The target is a transcriptional regulator from Fusobacterium, shown here as a sequence that may be only one domain of the protein.

Target sequence: MGFLSKKKEKNRDTTYCEVLRCNTRYDLEESLSKRIREGRVIKDLKLTTQEQSLVLLILYDHEAESKK

Starting binder, a nanobody: DVQLVESGGGLVQAGGSLRVSCAASGRTSGLFLMGWFRQAPGKEREFVAAIIVNNGRTYYADSVKGRFTISRDSAKNTVYLQMNSLKPEDTAVYYCAAARVISNPNKLEESDFSYWGQGTQVTVSS

The two are predicted to dock like this:
Amino acid sequence: MGFLSKKKEKNRDTTYCEVLRCNTRYDLEESLSKRIREGRVIKDLKLTTQEQSLVLLILYDHEAESKK
Amino acid sequence: DVQLVESGGGLVQAGGSLRVSCAASGRTSGLFLMGWFRQAPGKEREFVAAIIVNNGRTYYADSVKGRFTISRDSAKNTVYLQMNSLKPEDTAVYYCAAARVISNPNKLEESDFSYWGQGTQVTVSS
Repeated sequence: MGFLSKKKEKNRDTTYCEVLRCNTRYDLEESLSKRIREGRVIKDLKLTTQEQSLVLLILYDHEAESKK
Repeated sequence: DVQLVESGGGLVQAGGSLRVSCAASGRTSGLFLMGWFRQAPGKEREFVAAIIVNNGRTYYADSVKGRFTISRDSAKNTVYLQMNSLKPEDTAVYYCAAARVISNPNKLEESDFSYWGQGTQVTVSS
């Protein structure tokens, strides 16, 4: 049986921004879509390539998230 | 959609060496990071080592640096952990783990990994 347990919430502070690293556009799109479905409000996005990987900086609109 | 199967665990004397393997199957294209965690009896699961699939960059827990080496065979979608100078404290179940998306590869935790194997037992006798 694999490890399936509740993860602690505080391994990363994503209140204002996140950086995502992955190898495919599909996985990047899936990760971003999940955040939007979970209610994150995006202020800006920056996409680049580093060392053969996709790197996405997500800037969140914390004030907009706080009002709703 | 990704299955991870560990192999190569066993019993070894302190000071000895052992190599464990992890074969990935299923939708393996797009995996970004593969690695190892371990859990000793009565302890929380802890990070051991990881390797970035595309560029081969490696990361190690301080407790294993200089003794353990992670490597990858891209043709077989297989990751290896070579464990040298083994100590009784290395006794644990070793779990293979994989992720498609990572935020900070220099600070890896259990929650960063989406896919897990069943584990392989490594026992180091004194």

Residues are numbered sequentially along each chain as shown. The structures described here were modelled, and the effects on binding were estimated by scoring those modelled interfaces; nothing was measured.

The first round combined N55G in CDR2 with S103N in CDR3. Binder N55 had only a marginal contact with target E51, while binder S103 hydrogen-bonded to target R12 and packed against it. With both mutations in place, the binder was predicted to bind the target worse, and the starting design remained the running best. The model gave no reliable placement for either new residue, so the contacts do not explain the loss or divide it between the two.

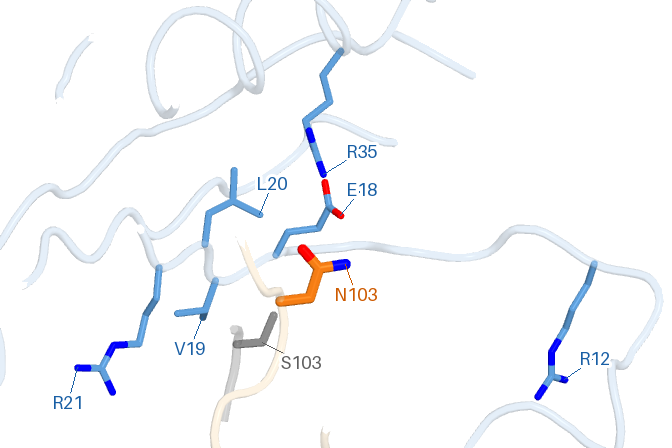
Close-up of S103N, with the old side chain in gray, the new one in orange and target residues, including R12, E18 and R21, in blue. Only one of the repeated predictions is pictured each time, with dashes for its possible hydrogen bonds; some don't hold up in repeat predictions, and the text doesn't count them.

The second round paired G30L in CDR1 with S103D in CDR3. Binder G30 lay at the edge of target N23, T24 and D27, touching them lightly, and S103 again held target R12. For this variant, predicted affinity fell relative to the running best, which stayed unchanged. Neither new side chain was placed with confidence. An acid near R12 might look attractive on charge alone, but any such benefit did not show in the combined result.

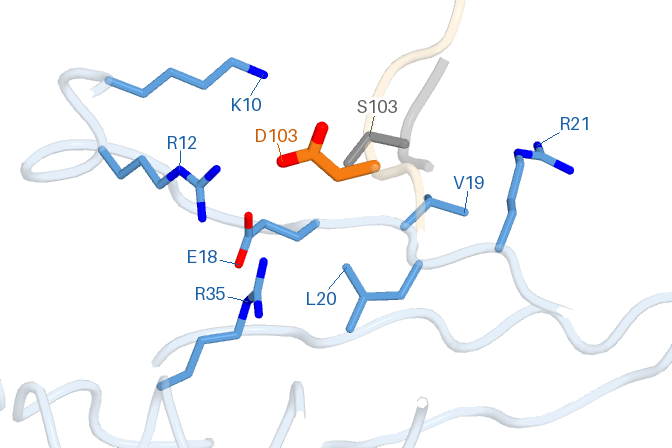
Close-up of S103D, with target residues including K10, R12 and E18.

Next came F32E in CDR1 with I102L in CDR3. Binder F32 packed on target R21, C22 and N23, and binder I102 formed a backbone-to-backbone hydrogen bond with target R21. Together, F32E and I102L were predicted to weaken binding severely, and neither was kept. The model offered no trustworthy position for either replacement. Exchanging an aromatic ring for a charged, non-aromatic side chain probably cost packing at position 32, though the share due to I102L is unknown.

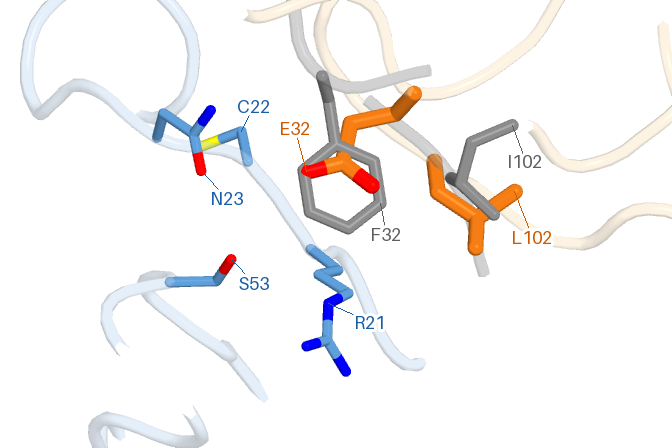
Close-up of F32E and I102L, with target residues R21, C22, N23 and S53.

The fourth round joined G30V in CDR1 to N54D in CDR2. G30 had the same light contacts with target N23, T24 and D27. Binder N54 did more: its side chain hydrogen-bonded to target N23 and to the backbone of target Q52, and it also packed on N23. The predicted effect of the pair on binding was unfavorable, so both mutations were dropped. With no dependable pose for V30 or D54, the cause could not be assigned to one or the other.

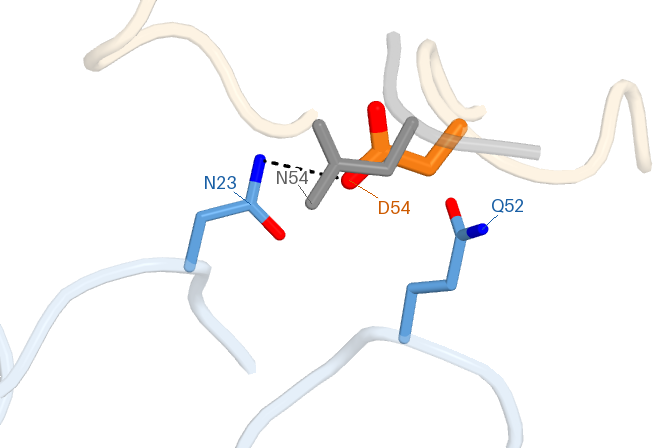
Close-up of N54D, with target residues N23 and Q52.

The fifth round tested R57N in CDR2 with P105E in CDR3. Binder R57 made a salt bridge with target E51, and binder P105 packed on target R21. The variant looked like neither a better nor a worse binder than the running best in the predictions, and was not carried forward. N57 kept only a slight contact with E51, while E105 formed a salt bridge with R21. The pose also shifted, and binder N55 gained a hydrogen bond to E51. One ionic pair may have roughly compensated for the other.

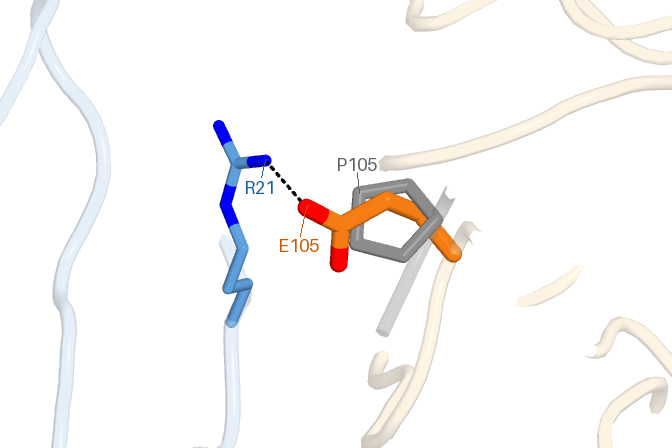
Close-up of P105E, with target residue R21.

F32Y was then tried alone. The phenylalanine in CDR1 packed on target R21, C22 and N23. The tyrosine variant was predicted to bind more strongly than the running best, and F32Y was carried forward. Y32 kept all three of those contacts and added packing on target S53. The likely reason is that tyrosine preserves the aromatic ring while its hydroxyl adds size and polarity, which suits a mixed surface.

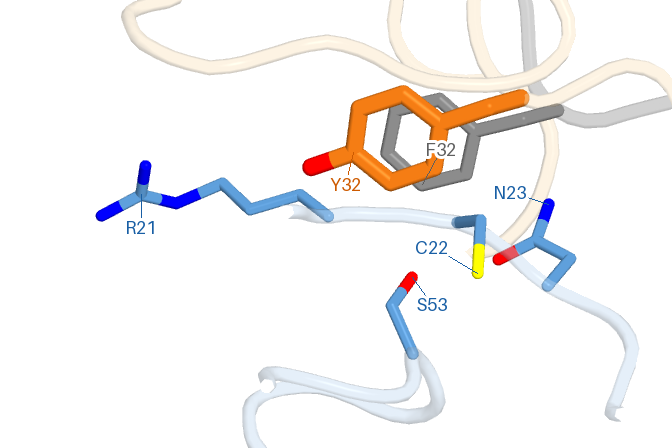
Close-up of F32Y, with target residues R21, C22, N23 and S53.

On the Y32 background, the seventh round combined G30K with S103F. G30 still only grazed target N23, T24 and D27. In this model, binder S103 used its side chain to hydrogen-bond to the backbone of target V19, and its own backbone to hydrogen-bond to target R21. With both mutations in place, the binder was expected to bind far worse, and the running best stood. Neither K30 nor F103 was confidently positioned. Phenylalanine cannot replace serine's side-chain hydrogen bond, which may account for part of the loss.

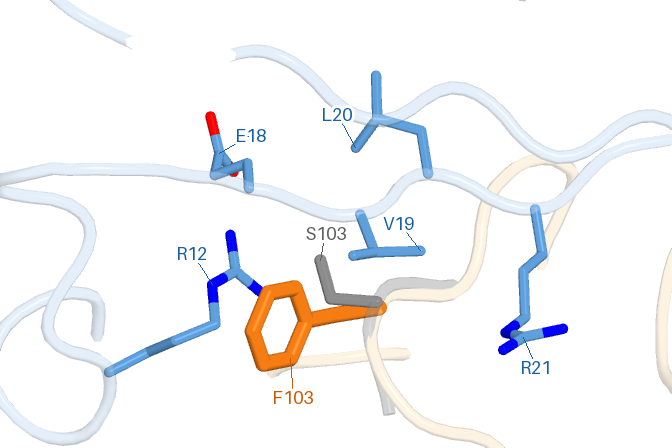
Close-up of S103F, with target residues including R12, E18, V19 and R21.

The eighth round changed two neighbors in CDR3, I102L and S103I. I102 held target R21 through the backbone-to-backbone hydrogen bond, and S103 had the bonds to V19 and R21 just described. Predicted affinity for the target dropped far below that of the running best, and both mutations were discarded. The new residues again lacked a reliable pose. Isoleucine, like phenylalanine, has no polar side-chain group to replace serine's, but the part played by I102L remains unresolved.

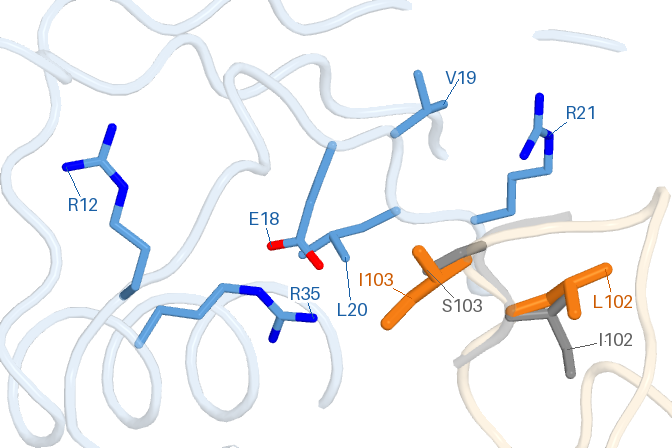
Close-up of S103I and I102L, with target residues including R12, E18, V19 and R21.

N55D in CDR2 and D112S in CDR3 came next. Binder N55 now packed on target E51 and hydrogen-bonded to both its side chain and its backbone; binder D112 had no steady contact with the target. The pair was predicted to leave binding as it was, and neither mutation was adopted. D55 still packed on E51 but set like charges close together, and S112 touched nothing steadily. S103 exchanged its bond to the V19 backbone for one to target E18. Why the lost bonds at position 55 cost so little is not evident from the contacts.

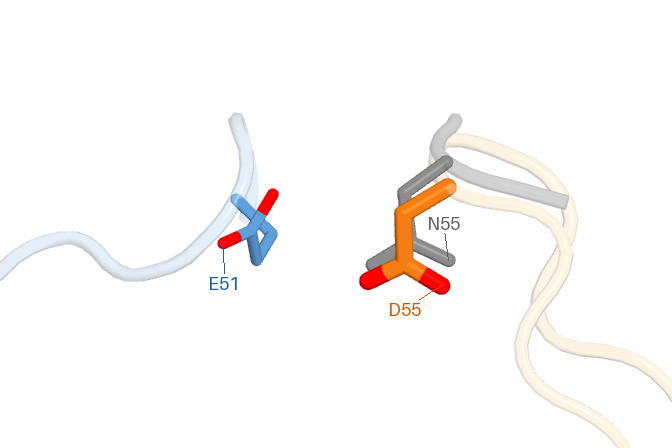
Close-up of N55D, with target residue E51.

The tenth round brought G30L together with N54D. G30 had its usual faint contacts, and N54 its hydrogen bonds to target N23 and the Q52 backbone, with packing on N23. The predicted effect on binding was unfavorable, and the running best was retained. L30 barely met target T24 and D27, and D54 was reduced to weak contacts with N23 and Q52. The pose shifted, costing contacts made by N55, V101 and S103 as well. Losing the bonds at position 54 probably contributed, but G30L cannot be excluded.

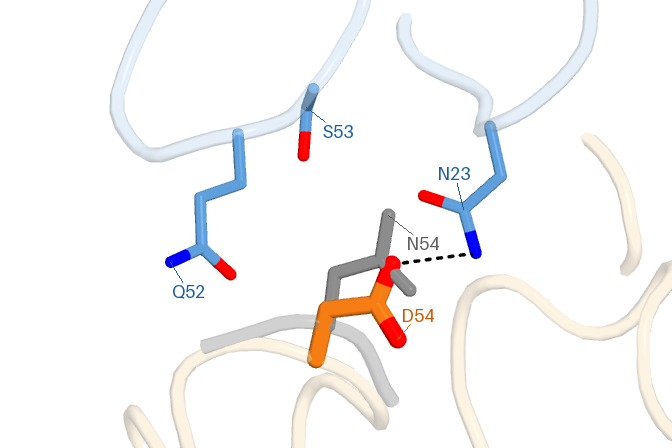
Close-up of N54D in the Y32 background, with target residues N23, Q52 and S53.

N54D was next tested by itself, against the same contacts with N23 and Q52. The variant looked like a worse binder than the running best in the predictions, so N54 stayed. D54 kept the hydrogen bond to N23 but lost the packing there and the bond to the Q52 backbone. This suggests that a neutral amide suits the site better than a similarly sized acid.

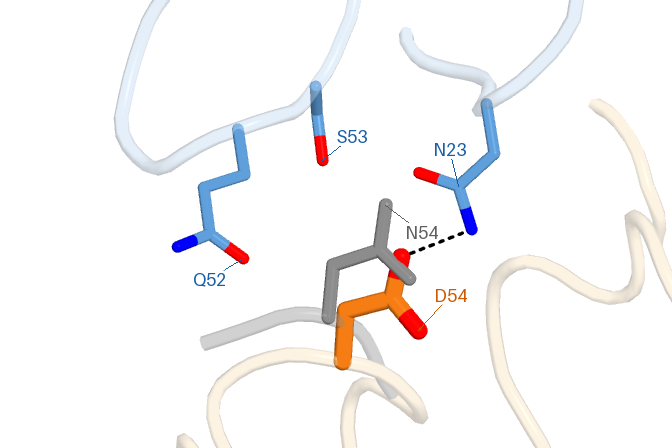
Close-up of N54D as a single mutation, with target residues N23, Q52 and S53.

The twelfth round combined two CDR3 mutations, R100Y and S103N. Binder R100 packed on target D27 and formed a salt bridge with it, while S103 bonded to the V19 backbone and, through its own backbone, to R21. This binder was predicted to bind more strongly than the running best, and both mutations were carried forward. Y100 still packed on D27, while binder R27 took up a salt bridge with that same aspartate and packed on target Y26. N103 packed on R12 and hydrogen-bonded to E18 and the V19 backbone. The aromatic ring may have kept the packing while R27 supplied the charge pairing, but the gain belongs to the pair of mutations.

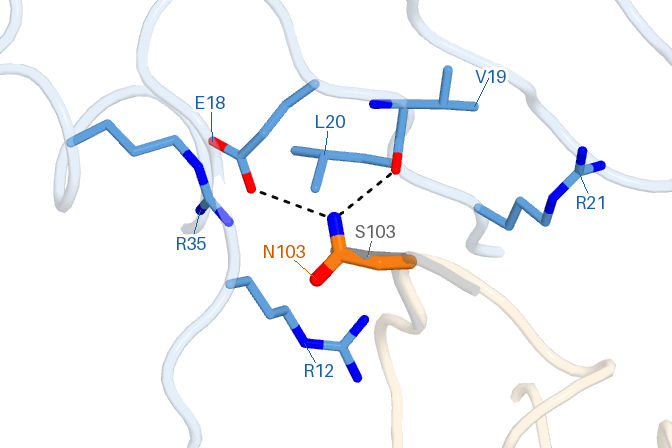
Close-up of S103N beside Y100, with target residues including R12, E18, V19 and R21.

Starting from that design, the next round joined N55S in CDR2 to N103S, which restored the original serine in CDR3. N55 hydrogen-bonded to the backbone of target E51, and N103 had the contacts with R12, E18 and V19 just listed. With these changes, the binder was predicted to bind the target better, and both were kept. S55 packed on E51. S103 hydrogen-bonded to E18, packed on it, and bonded to R12 through its backbone; neighboring N104 gained a backbone-to-backbone bond with V19. Small polar side chains appear compatible with both sites, though the two effects cannot be separated.

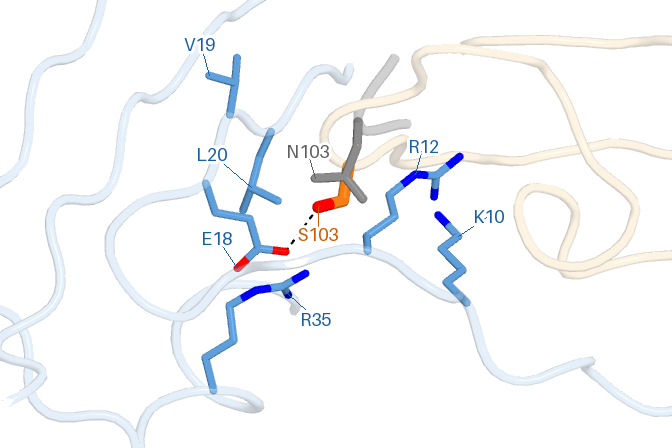
Close-up of N103S, with target residues including K10, R12, E18 and V19.

R57N in CDR2 and I102V in CDR3 followed. R57 formed its salt bridge with target E51, and I102 its backbone pairing with R21. Relative to the running best, predicted affinity fell, and neither mutation was kept. N57 made a hydrogen bond to E51 instead of the salt bridge, and V102 preserved the pairing with R21. S103 lost its packing on E18, and N104 its backbone bond with V19. Losing a charge pair at position 57 is a plausible contributor, with the smaller side chain at 102 another.

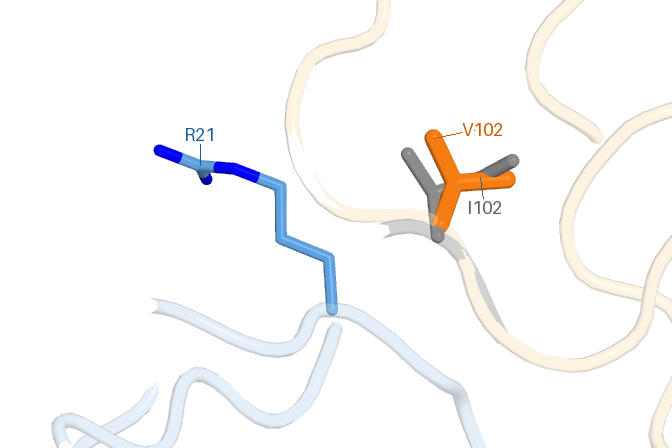
Close-up of I102V, with target residue R21.

G30N was tried alone in CDR1, where the glycine only brushed target N23, T24 and D27. The mutation was predicted to weaken binding greatly, and G30 was retained. N30 did pack on T24, and S103 gained a backbone bond to R21. Against that, R27 lost its packing on Y26, S103 its packing on E18, and N104 its backbone bond with V19. A side chain where glycine has none may crowd this site, although the contacts alone do not explain so large a drop.

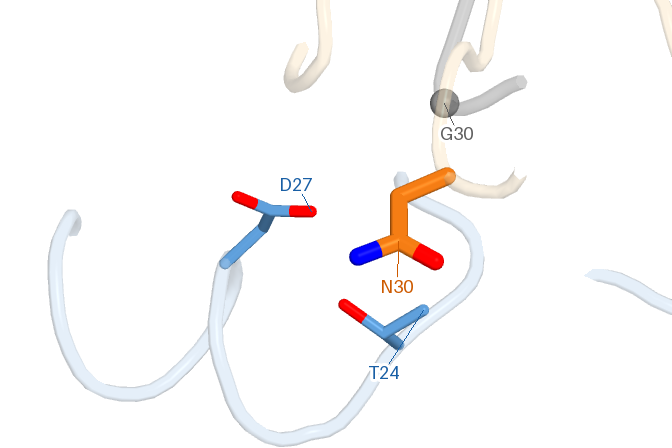
Close-up of G30N, with target residues T24 and D27.

P105E returned by itself. In the running best, P105 no longer had a steady contact with the target. The predicted effect on binding was null, and the proline was left in place. E105 made no steady contact either, which fits the absence of any clear change.

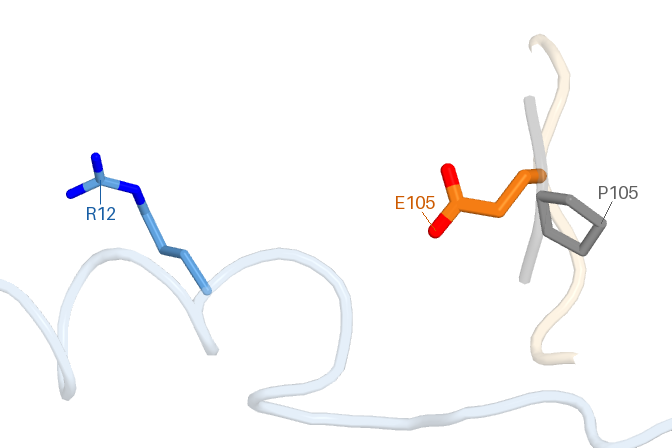
Close-up of P105E as a single mutation, with target residue R12.

The last round tested S55T in CDR2, where S55 packed on target E51. This binder was predicted to bind more weakly than the running best, so the serine stayed. T55 still packed on E51, but Y32 lost its contact with S53, S103 its bond to E18, and N104 its backbone bond with V19. Threonine's extra bulk may have been enough to disturb the fit.

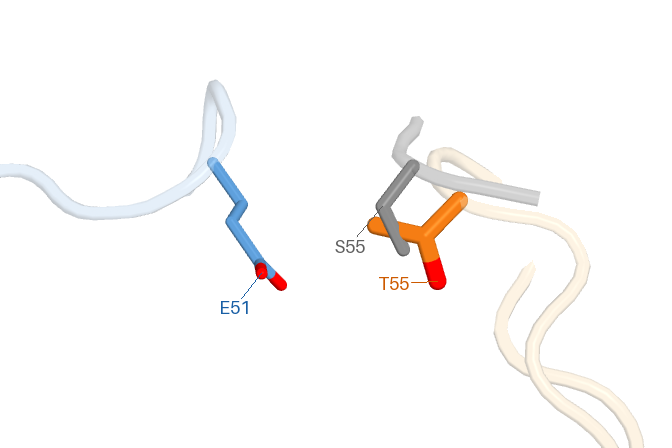
Close-up of S55T, with target residue E51.

The overall best is therefore the design reached with N55S and N103S. It differs from the start by F32Y, N55S and R100Y, and it is predicted to bind far better, with moderate confidence in the modelled interface.

Final binder: DVQLVESGGGLVQAGGSLRVSCAASGRTSGLYLMGWFRQAPGKEREFVAAIIVNSGRTYYADSVKGRFTISRDSAKNTVYLQMNSLKPEDTAVYYCAAAYVISNPNKLEESDFSYWGQGTQVTVSS

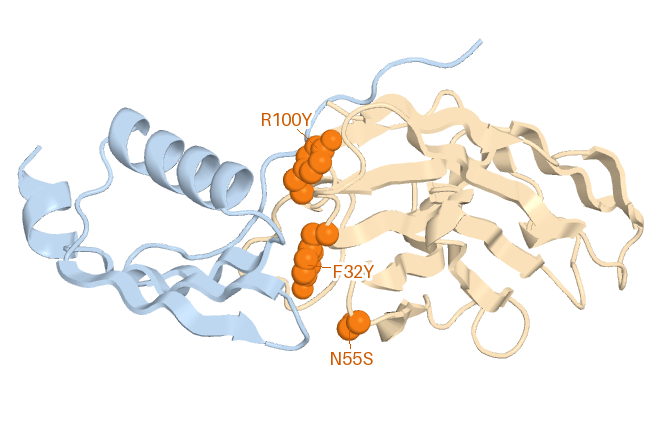
The whole final complex, with the target in pale blue, the binder in pale orange and the side chains that differ from the start as orange spheres.

For this target, the predictions favor an aromatic residue at position 32, with tyrosine preferred over phenylalanine, to pack across R21, C22, N23 and S53. Position 54 favors asparagine: its neutral amide serves N23 and the Q52 backbone, and aspartate did worse alone and in both pairings. Position 30 favors glycine. Asparagine alone was far worse there, and leucine, valine and lysine all appeared in losing pairs.

Beside E51, serine at 55 is favored over threonine. Its advantage over asparagine is less certain, because that change came with another. Arginine at 57 offers E51 a matching charge; replacing it was neutral in one pair and unfavorable in another, so its value is likely but not isolated.

In CDR3, tyrosine at 100 can pack on D27 while R27 pairs with the aspartate's charge, though its benefit was only seen alongside S103N. Position 103 favors a small polar residue, with serine in the final design; asparagine gave mixed results in pairs, and aspartate, phenylalanine and isoleucine appeared only in losing ones. Isoleucine at 102 is the cautious choice, since leucine and valine were never tested alone. Position 105 seems tolerant, and 112 may be, although D112 forms a salt bridge with K10 in the final model. Above all, the predictions advise against bulk at position 30, an acid at 54, and large hydrophobic side chains at 103.